Q: The target is a predicted thioesterase from Chthonomonas: MSEPVVLHSKQHVYFDMMDPQHHLHNAEYLVLFERARFELWRALGEGAYPENPDLDWPYVVARNEINYRAPIEHIQPVDIFVTVSRLGNSSLTLSFKMYREDGELAADGITVIVRVDPQTRRPRPWSEKFRSLIAPYCADAKSE

The starting nanobody, numbered sequentially along its chain, is: EVQLVESGGGLVQAGGSLRLSCVASGIIDDSHTLAWYRQPPGNERDWVATIVRKVTEYADSVKGRFTVSRDNAKNTLYLQMNSLEPEDTATYYCWDQDNNIWGQGTLVTVSS

In silico complex, binder last:
């Protein structure tokens, strides 16, 4: 598979997400990306994170990167596109693009998550079941 | 409830153009997330393009050559394909993400 399934998430910016300059607060972009990630989890199987055992809970966010491309200056819908850019042994990299209602790219970035043992907090490999569920979203992604 | 029917496929020489249509039996509007996917012979379906509101997104392999658009008055999604290459040979499907409905596909064959 050379072009993975791309998940599209419809989100909305509301007044309480704005900073004093009337821009979407920089931290709220990450919250919206997180909501899109949860939609990916729902698409992978029945049941919601964190109770679905097939989703290899728990995991932690190890890194976020975001580029702020254009401001969001009023209440509006936004469209977020999610791909899996890397599937490692214990890690997963999600790539995001967020568009304003006028079609302009507002932000893009990545979130790296790592499956962990809940007691030791050391990384744990993704299960084979999880690998099979996420595979359609991972074109040509290489194991680490 | 909603049905999608693709048309416009056929045989075309490399470098040529085709325009695919996907007609919906129900109402589509700007808020619908509509996409084109393609399935090359012997392979799985690959994403091609998505349109929602004023946003269009394209797979890297088709960006600059393909254009997705819609005509809401006709309940029709389009894919304009230019500069076709043999690697574009596939059955093309439209998808309504909101209703999780796929069309039956239209075959595009690009010859050298």
């Amino acid at each position: 598979m050379s072009e993975p399934v791309v998940l599209h998430s419809k989100q909305h910016v509301y007044f309480d997400m704005m900073d004093p300059q009337h821009h979407l607060h920089n931290a709220e972009y990450l919250v919206l990306f997180e909501r899109a990630r949860f939609e990916l989890w729902r698409a992978l199987g029945e049941g919601a994170y964190p109770e679905n055992p097939d989703l290899d809970w728990p995991y932690v966010v190890a890194r976020n990167e975001i580029n702020y491309r254009a401001p969001i200056e009023h209440i509006q819908p936004v469209d977020i596109f999610v791909t899996v850019s890397r599937l490692g042994n214990s890690s997963l990299t999600l790539s995001f693009k967020m568009y304003r209602e006028d079609g302009e790219l507002a932000a893009d970035g990545i979130t790296v998550i790592v499956r962990v043992d809940p007691q030791t907090r050391r990384p744990r490999p993704w299960s084979e079941k999880f690998r099979s569920l996420i595979a359609p979203y991972c074109a040509d992604a290489k194991s680490e | 409830e909603v049905q999608l029917v693709e048309s416009g496929g056929g045989l075309v020489q490399a470098g040529g153009s085709l325009r695919l249509s996907c007609v919906a039996s129900g109402i589509i509007d700007d808020s619908h997330t509509l996409a084109w996917y393609r399935q090359p012979p012997g392979n799985e379906r690959d994403w091609v393009a998505t349109i929602v509101r004023k946003v269009t997104e394209y797979a890297d392999s088709v960006k600059g050559r393909f254009t997705v658009s819609r005509d809401n008055a006709k309940n029709t999604l389009y894919l304009q394909m230019n500069s076709l290459e043999p690697e574009d040979t596939a059955t093309y499907y439209c998808w309504d993400q909101d209703n999780n409905i796929w069309g039956q596909g239209t075959l595009v064959t690009v010859s050298s």

A: All structures and effects on binding here are computed, not measured.

Q: If I introduce V52I/V55N/D98Y into the binder, does predicted binding go down?

A: Yes, it drops sharply. In the starting design, Val52 rests against the target's His8 and Asp79, Val55 against its Phe81 and Tyr99, and Asp98 forms a salt bridge with its Lys10. The variant cannot be placed reliably, and no single substitution can take the blame.

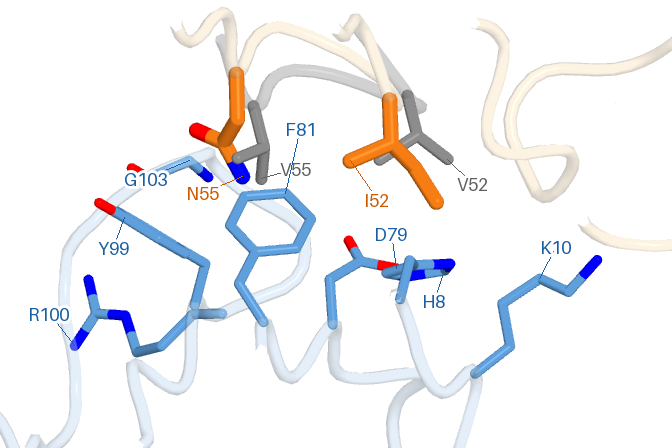
V55N and V52I near target His8, Asp79, Phe81 and Tyr99, with old side chains gray, new ones orange and target residues blue. Dashes in these pictures mark polar contacts in a single prediction; the text follows the consensus of the predictions, so the two can differ.

Q: Which direction does predicted binding move with E57P?

A: Upward, making this the running best. In CDR2, Glu57 touches target Phe81 and Tyr99, hydrogen-bonds to Tyr99 and pairs with Lys97. Proline keeps only the Phe81 contact. Elsewhere, binder Tyr37 gains a hydrogen bond to the target's Val6 backbone and binder Gln97 settles against its His8, while binder Ser61 loses a hydrogen bond to its Glu3. The rigid proline may favor a better overall seating.

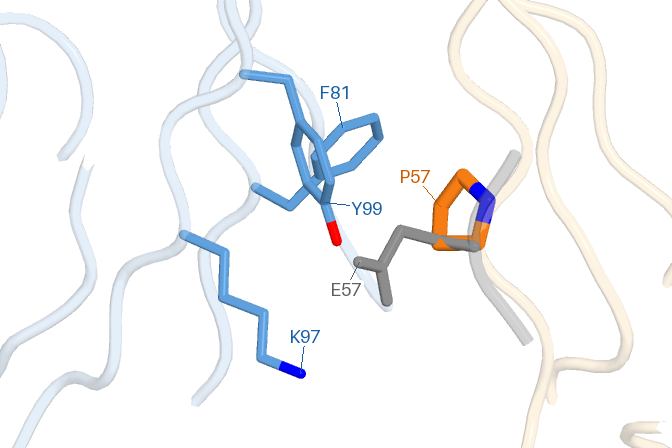
E57P beside target Phe81, Lys97 and Tyr99.

Q: Does P57W undermine what the running best already does well?

A: Yes, severely, the prediction says. Pro57 lies against target Phe81, whereas tryptophan leaves no dependable binding arrangement. Its large ring may not fit there.

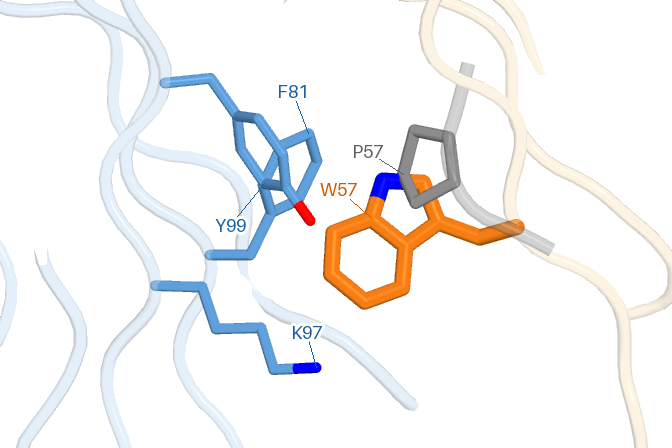
P57W beside target Phe81, Lys97 and Tyr99.

Q: Does T33Y make the binder stick better?

A: No, predicted binding is far worse. Thr33 in CDR1 sits against target His8 and hydrogen-bonds to it. With tyrosine the complex becomes uncertain, perhaps because a long aromatic side chain cannot put its hydroxyl in the same place.

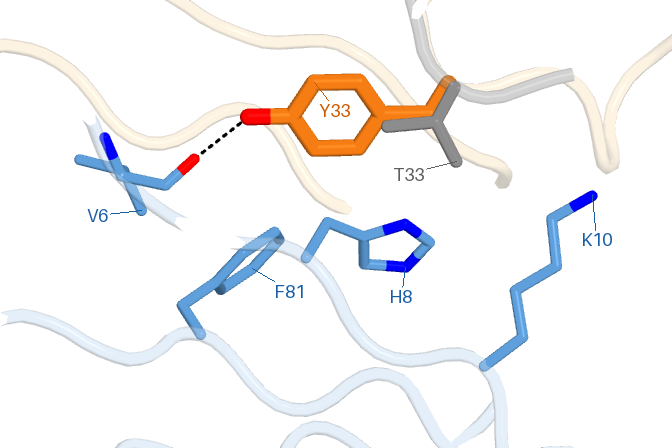
T33Y with target Val6, His8, Lys10 and Phe81.

Q: If I introduce V52I alone, does binding go down?

A: Yes, it is predicted to drop. Isoleucine touches the same target strand residues as valine, His8 and Asp79, so the contacts do not explain the loss. The extra carbon may be awkward to accommodate.

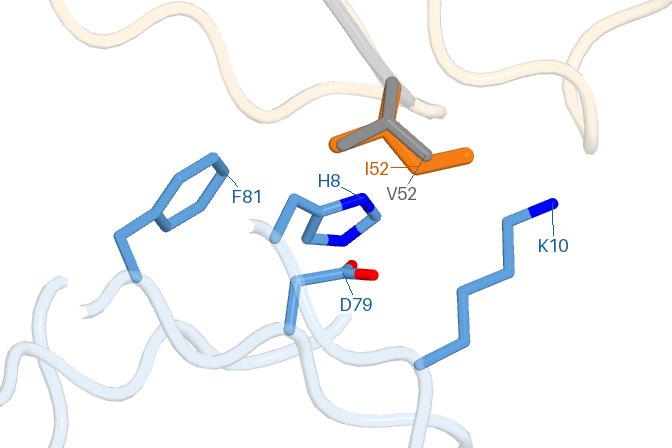
V52I with target His8 and Asp79.

Q: Which way does modelled binding move with K54H?

A: Downward. Binder Lys54 leans on Asp102 in a target loop, while histidine only grazes Glu101, Asp102 and Gly103. A shorter, mostly neutral ring may engage this acidic loop less well.

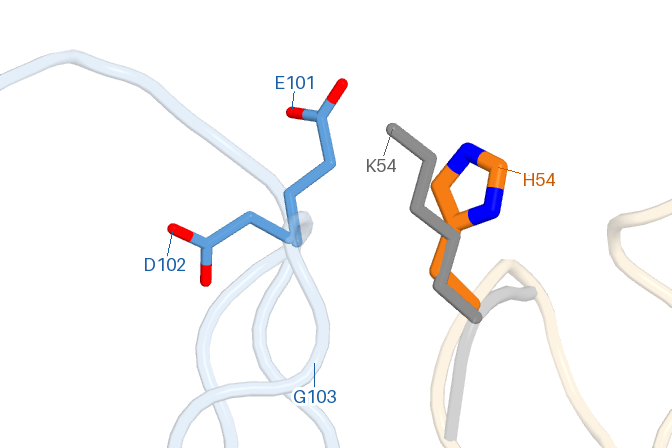
K54H beside target Glu101, Asp102 and Gly103.

Q: Does T50R/V52A/R53K undermine the running best?

A: Yes, predicted binding falls steeply. Beforehand, binder Thr50 touches target Phe81, Val52 meets target His8 and Asp79, and Arg53 lies along target Pro77 while forming a salt bridge with Asp79. The variant has no trustworthy placement, and the effects of these CDR2 substitutions cannot be separated.

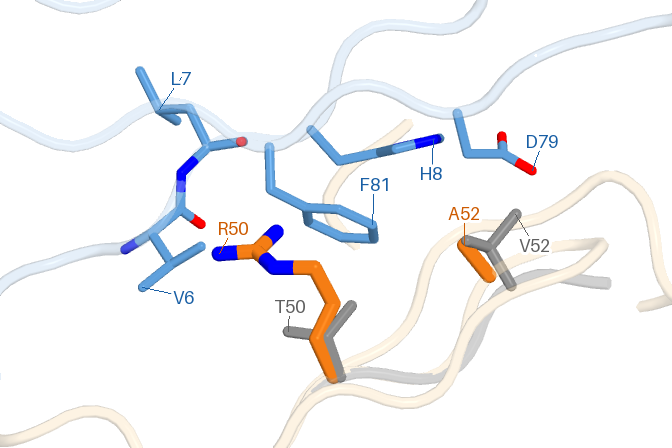
T50R and V52A, laid onto the earlier design's pose, near target His8, Asp79 and Phe81.

Q: Does S31E/T33V/Q97S give a better grip on the target?

A: No, a much worse one is predicted. Glu31 trades a backbone hydrogen bond to target Lys10 for a salt bridge. Val33 still touches target His8 but lacks the hydroxyl to bond with it, and Ser97 loses glutamine's contact with His8 and its backbone. Binder Val52 also leaves His8, binder Asp98 loses its bridge to Lys10, and binder Arg53 ends up near that lysine's like charge. These costs seem to outweigh the new bridge.

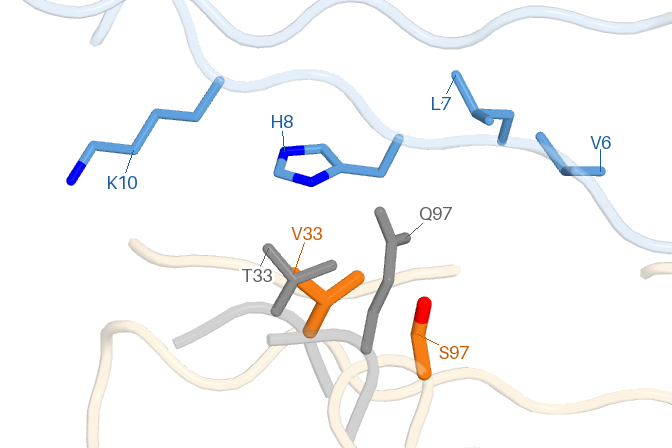
T33V and Q97S near target Val6, Leu7, His8 and Lys10.

Q: If I introduce T33P/V52I/R53K, does binding fall?

A: Yes, heavily in the prediction. The original residues hold target His8, Pro77 and Asp79, while the new contacts cannot be established. Proline removes a hydrogen-bonding hydroxyl and V52I is unfavorable alone, but each one's share is unknown.

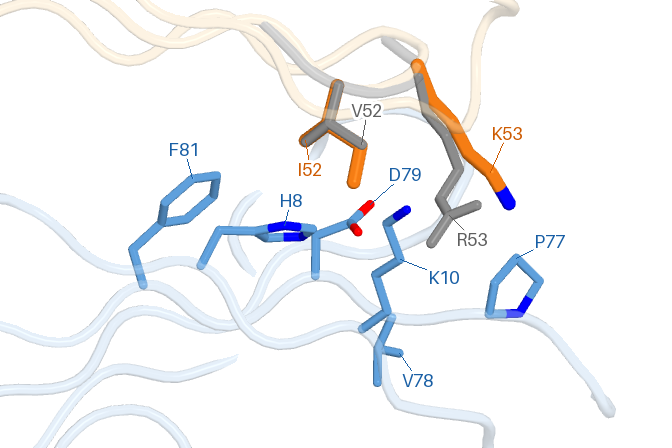
V52I and R53K, laid onto the earlier design's pose, near target His8, Pro77 and Asp79.

Q: Where does predicted binding go with H32S/T33S/K54N?

A: Upward, and these join E57P in the running best. Binder His32 has no steady contact, and serine there just brushes target Lys10. Ser33 keeps threonine's contact and hydrogen bond with target His8. Asn54 exchanges lysine's contact with target Asp102 for a hydrogen bond to the Glu101 backbone. That bond plausibly helps, though no trial isolates it.

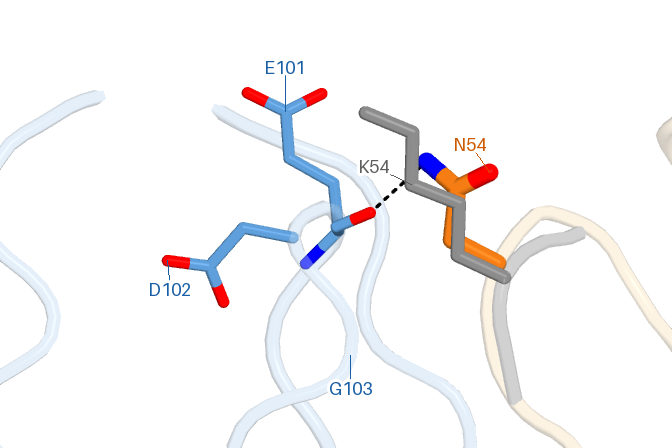
K54N beside target Glu101, Asp102 and Gly103.

Q: Does D98L undermine what this running best does well?

A: Yes, modelled binding suffers greatly. Asp98 in CDR3 pairs with target Lys10, while uncharged leucine finds no lasting partner. Binder Val55 and Trp95 gain contacts with target Asp79 and Val5 respectively, apparently too little to replace the salt bridge.

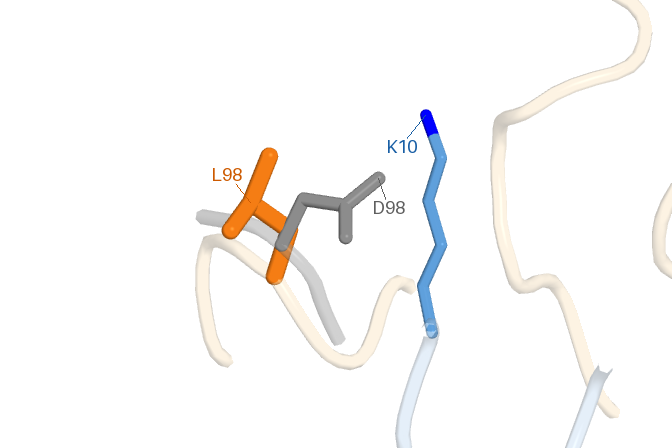
D98L beside target Lys10.

Q: Does V55W help the binder stick?

A: No, it is expected to bind far worse. Val55 nestles against the target's aromatic Phe81 and Tyr99. With tryptophan no convincing complex emerges, suggesting too much bulk for this patch.

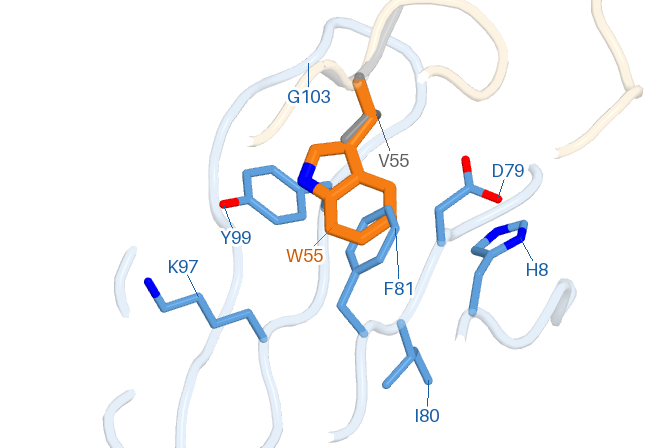
V55W, laid onto the earlier design's pose, near target Asp79, Phe81 and Tyr99.

Q: If I introduce S32F/S33N/D98Q, does binding go down?

A: Yes, the computed drop is large. In the running best, Ser33 bonds to target His8, while Ser32 skims target Lys10 and Asp98 pairs with it. The variant's position is unresolved. Losing the charge at 98 may contribute, as may the larger CDR1 side chains.

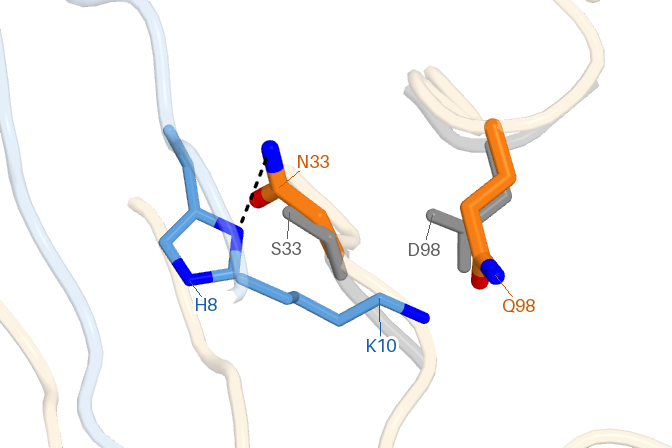
S33N and D98Q with target His8 and Lys10.

Q: Which direction does predicted binding take with R53L?

A: Steeply downward. Arg53 lies against target Pro77 and bridges to Asp79, and the leucine variant cannot be confidently positioned. Leucine offers hydrocarbon but no charge, so the missing salt bridge is a likely cause.

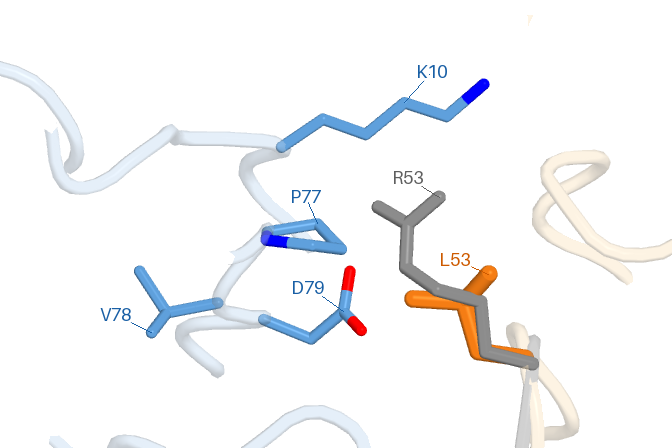
R53L, laid onto the earlier design's pose, near target Pro77 and Asp79.

Q: Does S33Y undermine the running best?

A: Yes, predicted binding is far weaker. Ser33 touches and hydrogen-bonds to target His8, while tyrosine again yields no reliable fit. Together with T33Y, this suggests there is room only for a small residue.

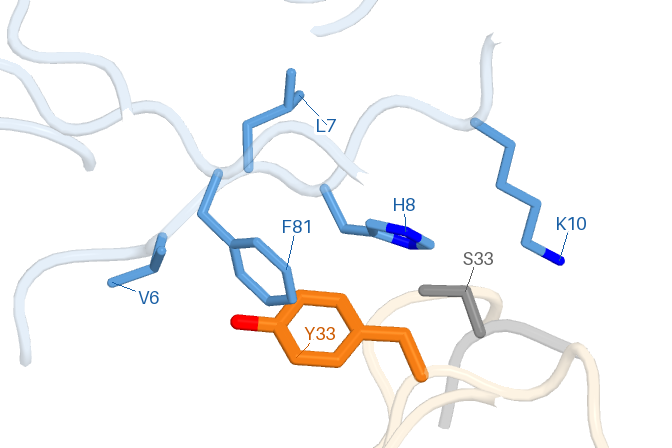
S33Y with target Val6, His8, Lys10 and Phe81.

Q: Does N54G/P57V/D98E make the binder hold on better?

A: No, it fares far worse in the prediction. Gly54 loses the hydrogen bond to target Glu101 and hardly reaches Gly103. Val57 keeps target Phe81 and adds Tyr99, and Glu98 retains the bridge to target Lys10. The lost bond and a more flexible CDR2 may matter, but the substitutions are not tested separately.

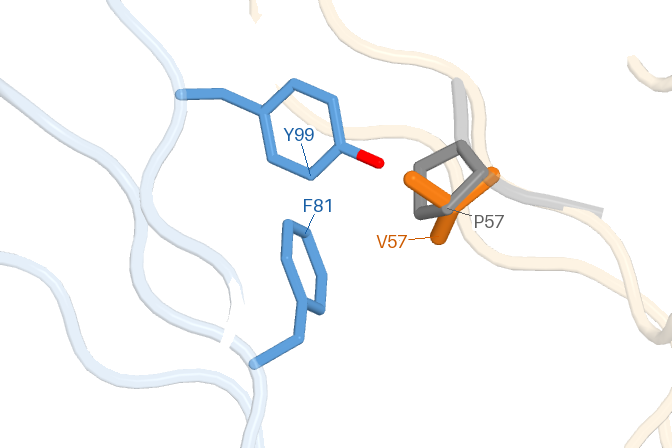
P57V beside target Phe81 and Tyr99.

Q: If I introduce V52N, does modelled binding drop?

A: Yes, by a wide margin. Val52 fits against target His8 and Asp79, whereas asparagine leaves the binding geometry in doubt. Since isoleucine also loses, both valine's size and its nonpolar character seem to count.

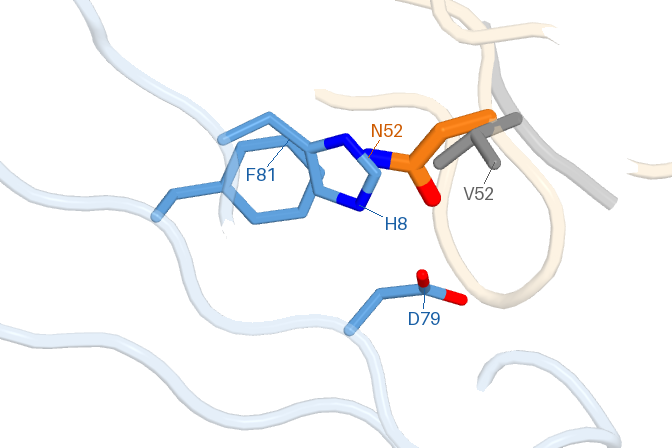
V52N, laid onto the earlier design's pose, near target His8, Asp79 and Phe81.

Q: Which design is best overall?

A: The one carrying H32S/T33S/K54N/E57P, which has a confidently modelled interface and is predicted to bind far better than the start: EVQLVESGGGLVQAGGSLRLSCVASGIIDDSSSLAWYRQPPGNERDWVATIVRNVTPYADSVKGRFTVSRDNAKNTLYLQMNSLEPEDTATYYCWDQDNNIWGQGTLVTVSS

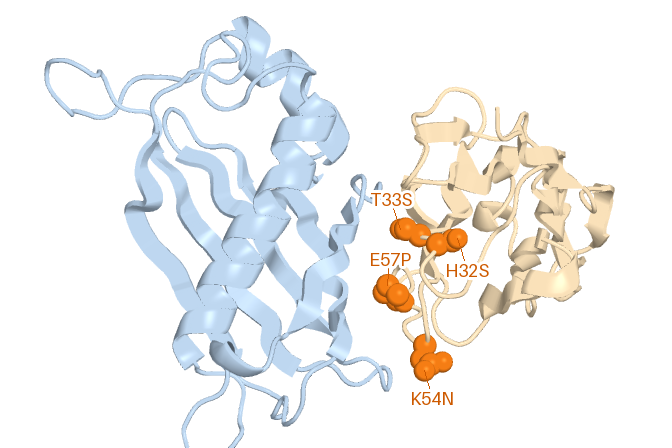
The whole final complex, with the target pale blue, the binder pale orange and side chains that differ from the start as orange spheres.

Q: What does this target want from a binder?

A: The predictions favor compact side chains against the target's strands, flanked by complementary charges. Around target His8, that means serine or threonine at binder position 33, valine at 52, and Gln97 bonding to the backbone. Binder Arg53 and Asp98 supply the charges for target Asp79 and Lys10.

Binder Thr50, Val55 and Pro57 cover target Phe81, and the proline is the only substitution that helps in isolation. Binder Asn54 reaches the backbone of target Glu101, though its benefit appears only alongside Ser32 and Ser33. Framework Tyr37, Asp46 and Trp47 contact the target's N-terminal stretch, with alternatives untested.

The predictions argue against large aromatics at binder positions 33, 55 and 57, isoleucine or asparagine at 52, histidine at 54, and trading the charge at 53 or 98 for leucine.